# Mutating a minibinder against a Clan AA aspartic protease

The target, a Clan AA aspartic protease from a Lentimicrobiaceae bacterium, possibly one domain of it: MHRYIEIPINIISIEGDGFHLIAEGLINGKSARFVVDTGASRTVFDKERILDYIDNPEFSEKDGISAGIGGTDISSFIFKLEELSFGELSIKDYQAVAMDLSNVNNSYAMLNIPPVDGVIGGDLLYKHKAVISYKLKKMRLTPKQ

The starting minibinder, of 69 residues: MIEKYSPEFQKWIRKTLKEAEKLGASSSEELRKLAKKKGIQNGYNFISLDVSVVVLMVKRMLKEKAKNQ

This is the structural model for those sequences.
Amino acid sequence: MHRYIEIPINIISIEGDGFHLIAEGLINGKSARFVVDTGASRTVFDKERILDYIDNPEFSEKDGISAGIGGTDISSFIFKLEELSFGELSIKDYQAVAMDLSNVNNSYAMLNIPPVDGVIGGDLLYKHKAVISYKLKKMRLTPKQ
Amino acid sequence: MIEKYSPEFQKWIRKTLKEAEKLGASSSEELRKLAKKKGIQNGYNFISLDVSVVVLMVKRMLKEKAKNQ
Repeated sequence: MHRYIEIPINIISIEGDGFHLIAEGLINGKSARFVVDTGASRTVFDKERILDYIDNPEFSEKDGISAGIGGTDISSFIFKLEELSFGELSIKDYQAVAMDLSNVNNSYAMLNIPPVDGVIGGDLLYKHKAVISYKLKKMRLTPKQ
Repeated sequence: MIEKYSPEFQKWIRKTLKEAEKLGASSSEELRKLAKKKGIQNGYNFISLDVSVVVLMVKRMLKEKAKNQ
């Protein structure tokens, strides 16, 4: 029997014009920050920042990530994480995708927002039956058996 | 300021800004539509967060131009 877990989300105003949802998790047991983005089709990790969590990851090019809006694929890379976790939810031997998030993090730096290590996208949110509450500032995830 | 972004993002921002000025668009909703349109026209594979970056920068550039009038 699976129980859901709940993690806090921080709602950050982008100059009063947009709101980004920030969740914290662990990449290989080390703290990491993520944007929760229901508009992204895939969960992705920043290619440069992931090097702080993995020694010499084996990146391989694969069919590009679809971000849900068409176009020529921007370089994306497959690699393996030993563990990705959010609260008590742990995903082991996770096949992960890396891409360059420096443009996002440069914008965050301009706004004095700490950088993010990745984006939690629809693949993970759907697989784990995510419930996002703006009112309660929490995200519920269900471990998969 | 936009010089910190990749060349592809700089081009995306500039094209979106040019179209926004042409159409008199300034709201976030209008700018998101234009940014998505320009991203598709340029063949970018992008995520929703990338669009937010473009919108942020275009809004700032429009504000700067309005102040210098």

The target site includes a helical stretch from Asn103 to Leu111, strand residues such as Asp17, His20, Val35, Ile74 and Met99, and loop residues such as Glu15, Asp37 and Ile69. All structures and binding effects here are computed, not measured.

Each design is compared with the template, the best design so far. Mutations are always in the binder, and the residues they contact are the target's. The first template is the starting sequence, which has no reliably modelled placement on the target.

## Asn45Ile/Phe46Val

What happens when two neighboring loop residues, neither with known contacts, become branched and hydrophobic? The design is expected to be a weaker binder. Its placement remains uncertain, so contacts offer no explanation.

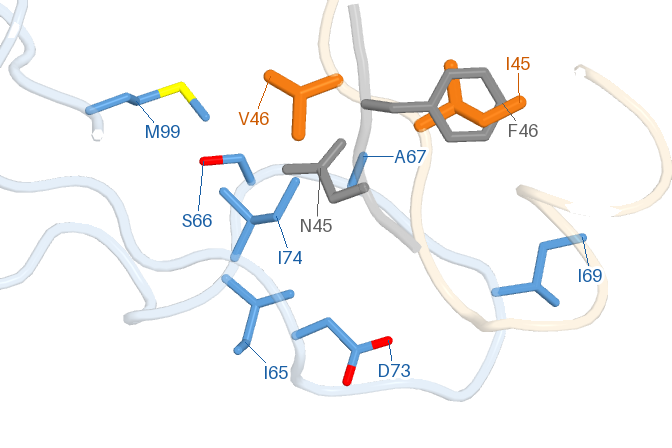
Asn45Ile/Phe46Val with target Ile69, Ile74 and Met99; in close-ups, old side chains are gray, new ones orange and target residues blue. Dashes in these pictures mark polar contacts in a single prediction; some don't hold up in repeat predictions, and the text doesn't count them.

## Asn45Leu/Arg60Glu

How does leucine at loop position 45 fare alongside a charge reversal in helix 3, again with no contacts to go on? The pair is predicted to weaken binding. There is still no dependable pose to show why.

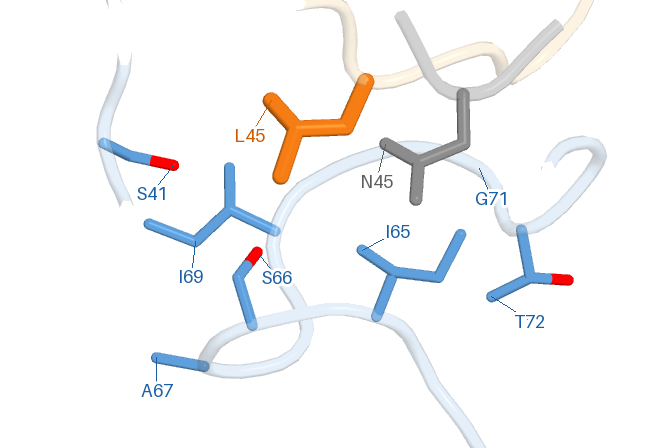
Asn45Leu with target Ile65, Ser66 and Ile69.

## Lys36Ser/Leu56Asp

What if helix 2 gives up a lysine and helix 3 trades leucine for an acid, both without established partners? This is computed to be unfavorable. The binder remains unsettled and the cause unknown.

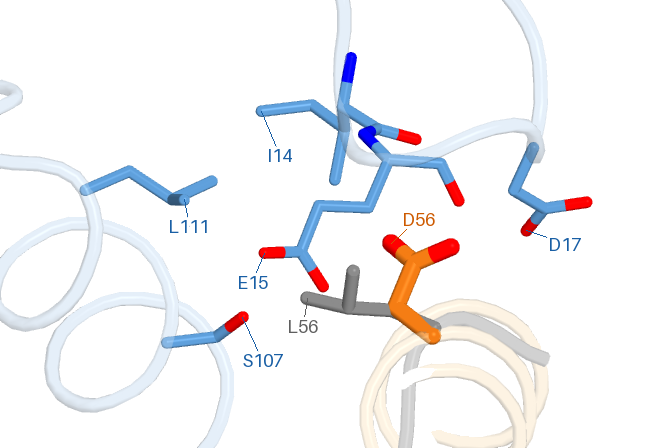
Leu56Asp with target Glu15, Asp17 and Leu111.

## Phe9Met/Gly39Ala

What comes of replacing a ring in helix 1 and a glycine in helix 2, neither yet placed against the target? The design is expected to be a much stronger binder and becomes the template. A confident pose appears, with Met9 against Asn103 and Ala39 against Ile69. Flexible methionine may fit more easily, and alanine may steady its helix, but their contributions cannot be separated.

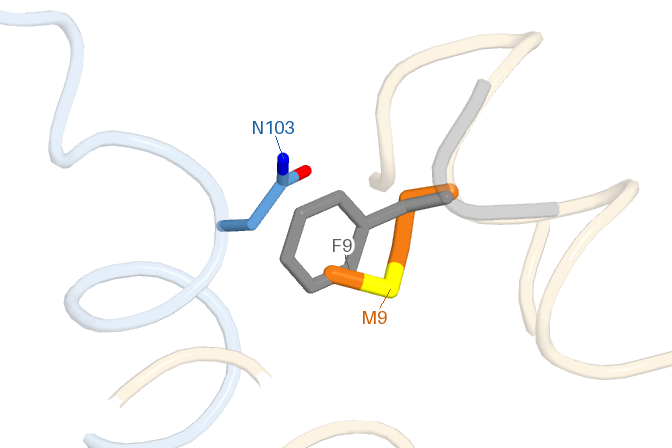
Phe9Met with target Asn103.

## Met9Ile/Ile47Ala

Met9 rests on Asn103, and loop residue Ile47 on Met99. What if the first becomes branched and the second small? The pair is expected to reduce affinity sharply. Ile9 still meets Asn103, but Ala47 leaves Met99 and only grazes Asp37. Binder Leu56 and Lys59 gain contacts, while Trp12 and Phe46 lose Ile69 and Asn45 loses Ile74. Ile47 may anchor the loop, though either mutation could contribute.

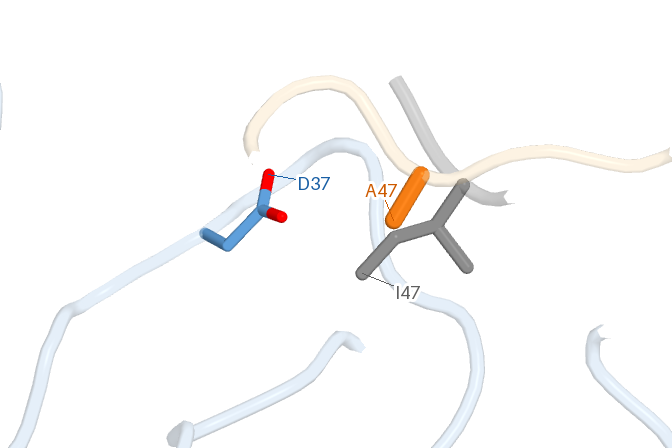
Ile47Ala with target Asp37, the old binder overlaid on the new pose.

## Leu49Gly

Leu49, in helix 3, lies against Val35 and Val104. What does removing its side chain do? It is predicted to weaken binding greatly, and the pose becomes uncertain. Leucine probably anchors the binder between these hydrophobic valines, and glycine may also loosen the helix.

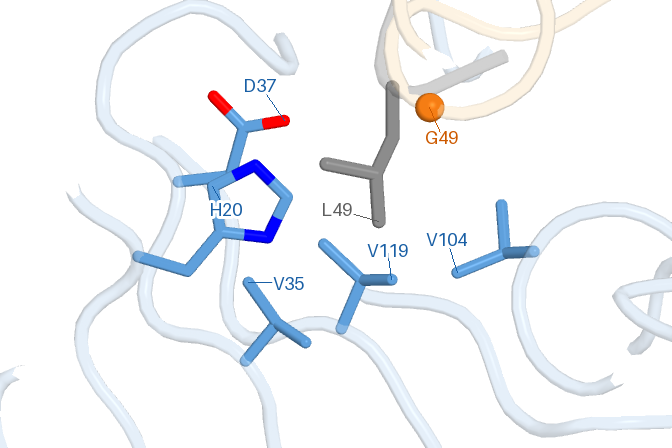
Leu49Gly with target Val35, Val104 and Val119.

## Tyr5Lys/Met9Ala

Loop residue Tyr5 touches Asn103, Asn106, Ser107 and Met110, hydrogen bonding to Ser107, while Met9 touches Asn103. How do lysine and alanine compare? The design is expected to be a far weaker binder, and it no longer docks convincingly. Together the mutations probably remove too much nonpolar surface from beside the target helix.

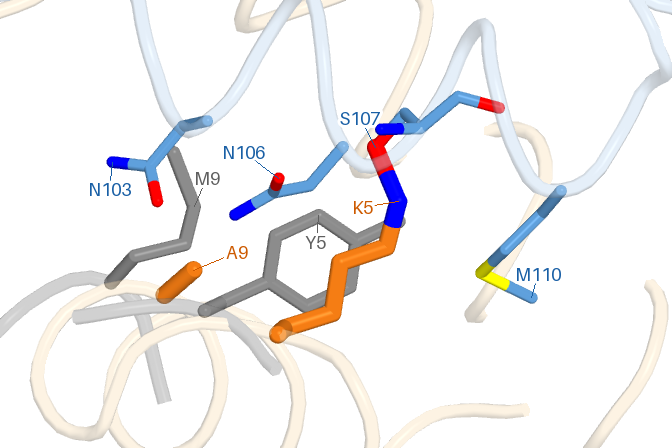
Tyr5Lys/Met9Ala with target Asn103, Asn106, Ser107 and Met110.

## Ala39Glu/Leu49Gln

Ala39 touches Ile69, and Leu49 touches Val35 and Val104. What do polar replacements bring? They are computed to be highly unfavorable. Glu39 finds no lasting partner. Gln49 hydrogen bonds to His20 and keeps Val35, but exchanges Val104 for Asp37. Binder Met1 gains Met110, yet Trp12, Asn45 and Phe46 lose their hold on Ile69 and Ile74. As with glycine, lost hydrophobic packing at 49 is a plausible cause, though Glu39 may share responsibility.

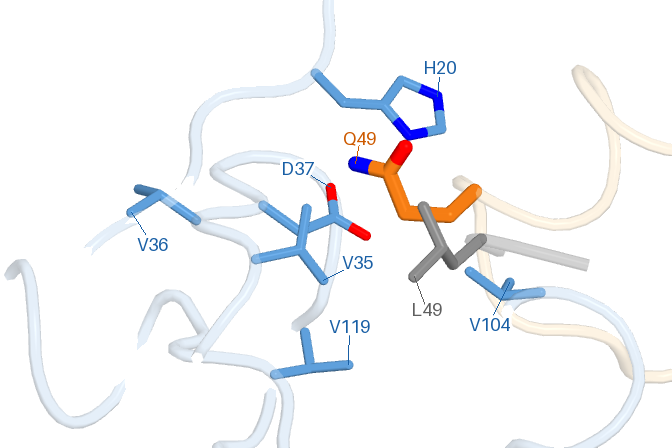
Leu49Gln with target His20, Val35, Asp37 and Val104.

## Asn45Gln/Arg60Lys

Asn45 sits against Ile74, while Arg60 forms a salt bridge with Glu15 and touches Met110. What follows from two conservative swaps? Predicted binding is about unchanged, and the template stays. Gln45 keeps Ile74, Lys60 only brushes arginine's partners, and binder Leu56 loses Leu111. The salt bridge seems dispensable here, unless glutamine offsets its loss.

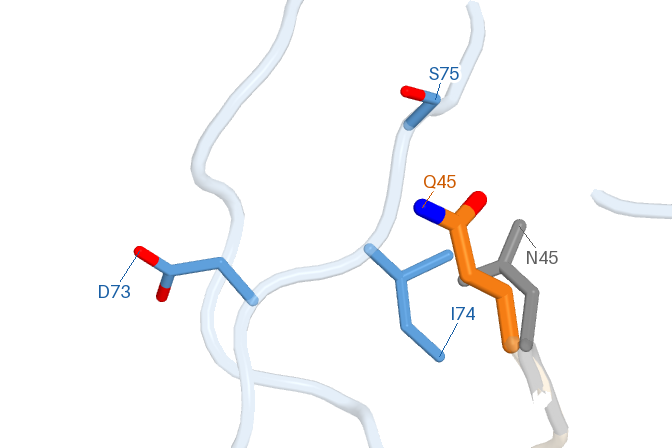
Asn45Gln with target Asp73, Ile74 and Ser75.

## Tyr5Leu

What does leucine do in place of Tyr5, which spans Asn103, Asn106, Ser107 and Met110 and hydrogen bonds to Ser107? It is expected to enhance affinity, and this design becomes the template. Leu5 touches only Asn103 and Met110. Binder Val53 now reaches Ser107 and Asn45 reaches Asp73, although Arg60 leaves Met110. A smaller hydrophobic side chain may let the binder settle better, outweighing the lost hydrogen bond.

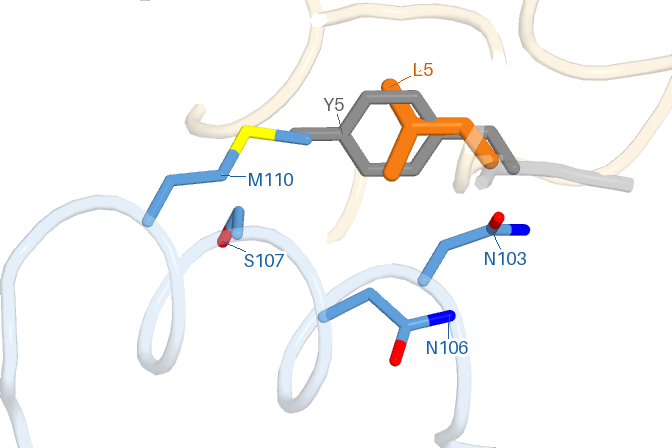
Tyr5Leu with target Asn103, Asn106, Ser107 and Met110.

## Asn45Phe

Asn45 now touches Asp73 and Ile74 and hydrogen bonds to the Asp73 backbone. How does an aromatic ring serve here? It is predicted to weaken binding substantially. Phe45 lies instead against Ser66, Ala67 and Met99. Its side chain cannot make the hydrogen bond and may be too bulky for the original spot. Glutamine's tolerance also fits a preference for an amide.

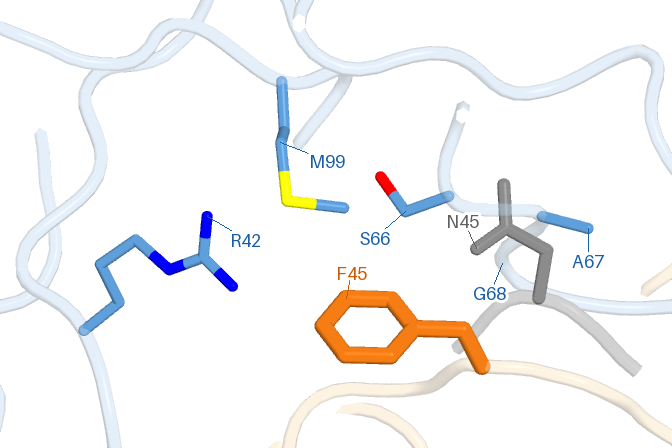
Asn45Phe with target Ser66, Ala67 and Met99, the old binder overlaid on the new pose.

## Ser28His/Ala39Leu

In helix 2, Ser28 skims Asp17, and Ala39 now has no persistent contact. What happens when both grow? The pair is expected to reduce affinity. His28 meets Asp17 and hydrogen bonds to the Gly16 backbone, Leu39 finds no stable partner, and binder Asn45 loses Asp73. These contacts do not clearly explain the result.

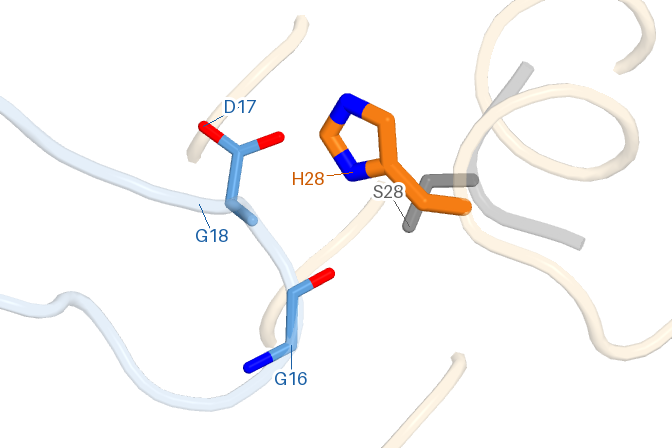
Ser28His with target Gly16, Asp17 and Gly18.

## Asp50Tyr

Asp50, in helix 3, makes only glancing contact with Asn103 and Val104. What does a large ring do there? It is computed to be strongly unfavorable. Tyr50 presses against Ile69 and Val104 and hydrogen bonds to the Asp100 backbone, but binder Asn45 loses both Asp73 and Ile74. The ring probably wins its contacts by displacing the binder's loop.

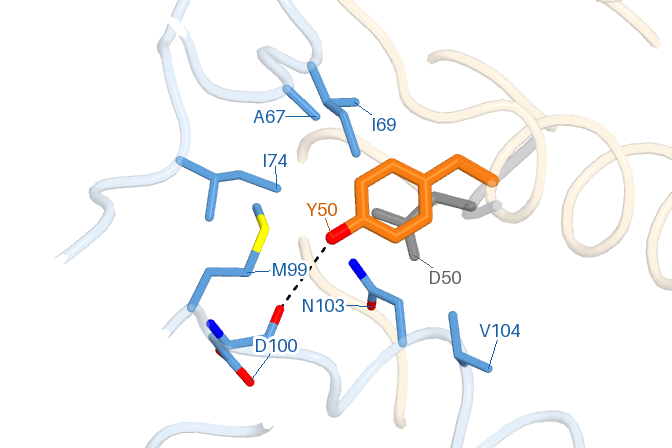
Asp50Tyr with target Ile69, Asp100 and Val104.

## Ile40Phe/Met57Leu

Ile40 in helix 2 touches Ile69, and Met57 in helix 3 touches Met110. What if both change shape but stay hydrophobic? The design is expected to be a much weaker binder. Phe40 loses Ile69, and Leu57 shifts to Ser107 and Leu111. Binder Leu5, Leu49 and Val53 gain contacts, but Asn45 loses Asp73, and Leu56 and Arg60 lose Glu15. Shape apparently matters at one or both positions.

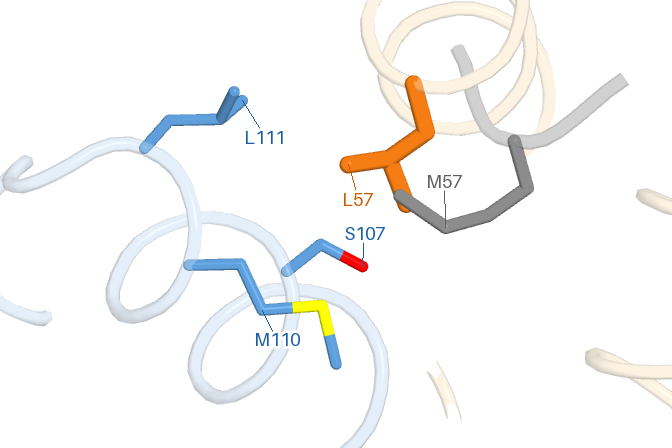
Met57Leu with target Ser107, Met110 and Leu111.

## Glu8Asp/Leu34Ile

Neither Glu8 in helix 1 nor Leu34 in helix 2 regularly touches the target. What do close substitutes do? The pair is predicted to strengthen binding and is carried into the template. Neither new residue makes a lasting contact. Binder Asn45 leaves Asp73 to hydrogen bond with the Ser75 backbone, and Leu5 loses Met110. The effect may be indirect, through the binder's own structure; contacts alone do not explain it.

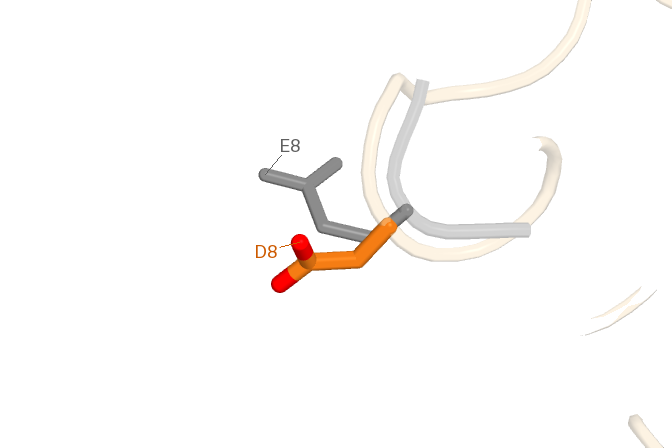
Glu8Asp, with no target residue near enough to be drawn.

## Ser28Gly/Ser52Gln

Ser28 grazes Gly16 and Asp17, while Ser52 in helix 3 hydrogen bonds to His20. What if one shrinks and the other lengthens? This is predicted to weaken binding. Gly28 still brushes Asp17, and Gln52 keeps the hydrogen bond while adding packing against His20. Binder Arg32 and Lys59 gain polar contacts with Asp17, but Val55 loses its packing there. Glycine may destabilize helix 2, or glutamine may crowd the interface.

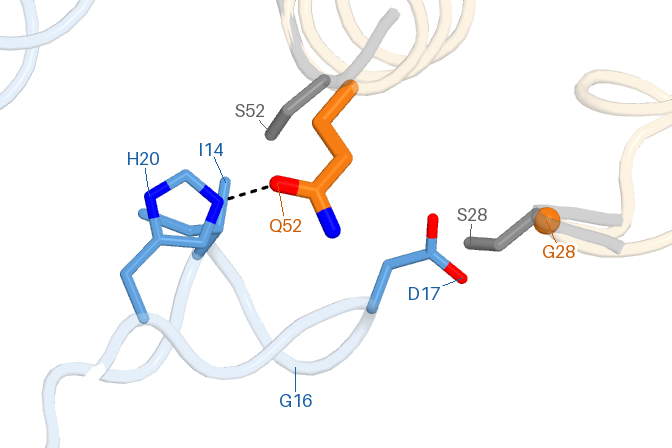
Ser28Gly/Ser52Gln with target Gly16, Asp17 and His20.

## The resulting design

The best design combines Phe9Met/Gly39Ala, Tyr5Leu and Glu8Asp/Leu34Ile. It has a confidently modelled interface and is expected to be a much stronger binder than the start.

Its sequence: MIEKLSPDMQKWIRKTLKEAEKLGASSSEELRKIAKKKAIQNGYNFISLDVSVVVLMVKRMLKEKAKNQ

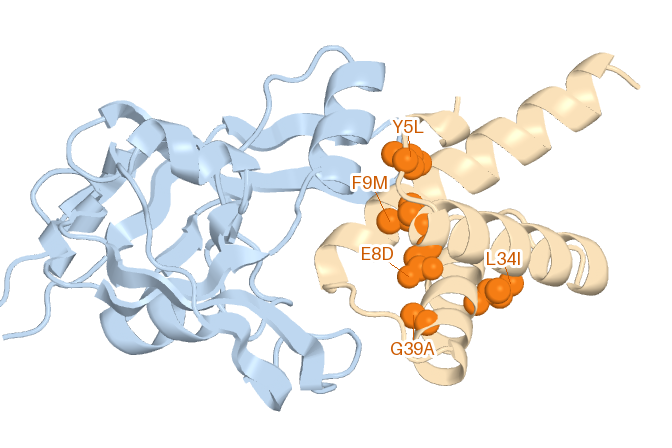
The whole final complex, with the target pale blue, the binder pale orange and side chains that differ from the start as orange spheres.

## What this target wants

The predictions favor hydrophobic packing from helix 3, with the clearest evidence for Leu49 against target Val35 and Val104. Binder Val53, Leu56 and Met57 continue that surface along target Val104, Ser107, Leu111 and Met110. Beside target Asn103, leucine is preferred to tyrosine at binder position 5, and methionine at 9 is favored, though only tested in pairs.

Target Ile69 is held by binder Trp12, Lys36 and Val51, and by a backbone hydrogen bond from Phe46. In the same binder loop, the predictions favor an amide at 45 beside target Ile74 and, less certainly, isoleucine at 47 against Met99. Binder Ser6, Ser52 and Arg60 supply polar contacts to target Asn103, His20 and Glu15, respectively, although the salt bridge appears negotiable.

The predictions disfavor glycine at binder position 49 and aromatic bulk at 45 or 50. Paired mutations also caution against a polar residue at 49, enlarging Ala39, and reshaping Ile40 or Met57. Above all, they discourage adding a contact at the cost of the hold on target Ile69 and Ile74.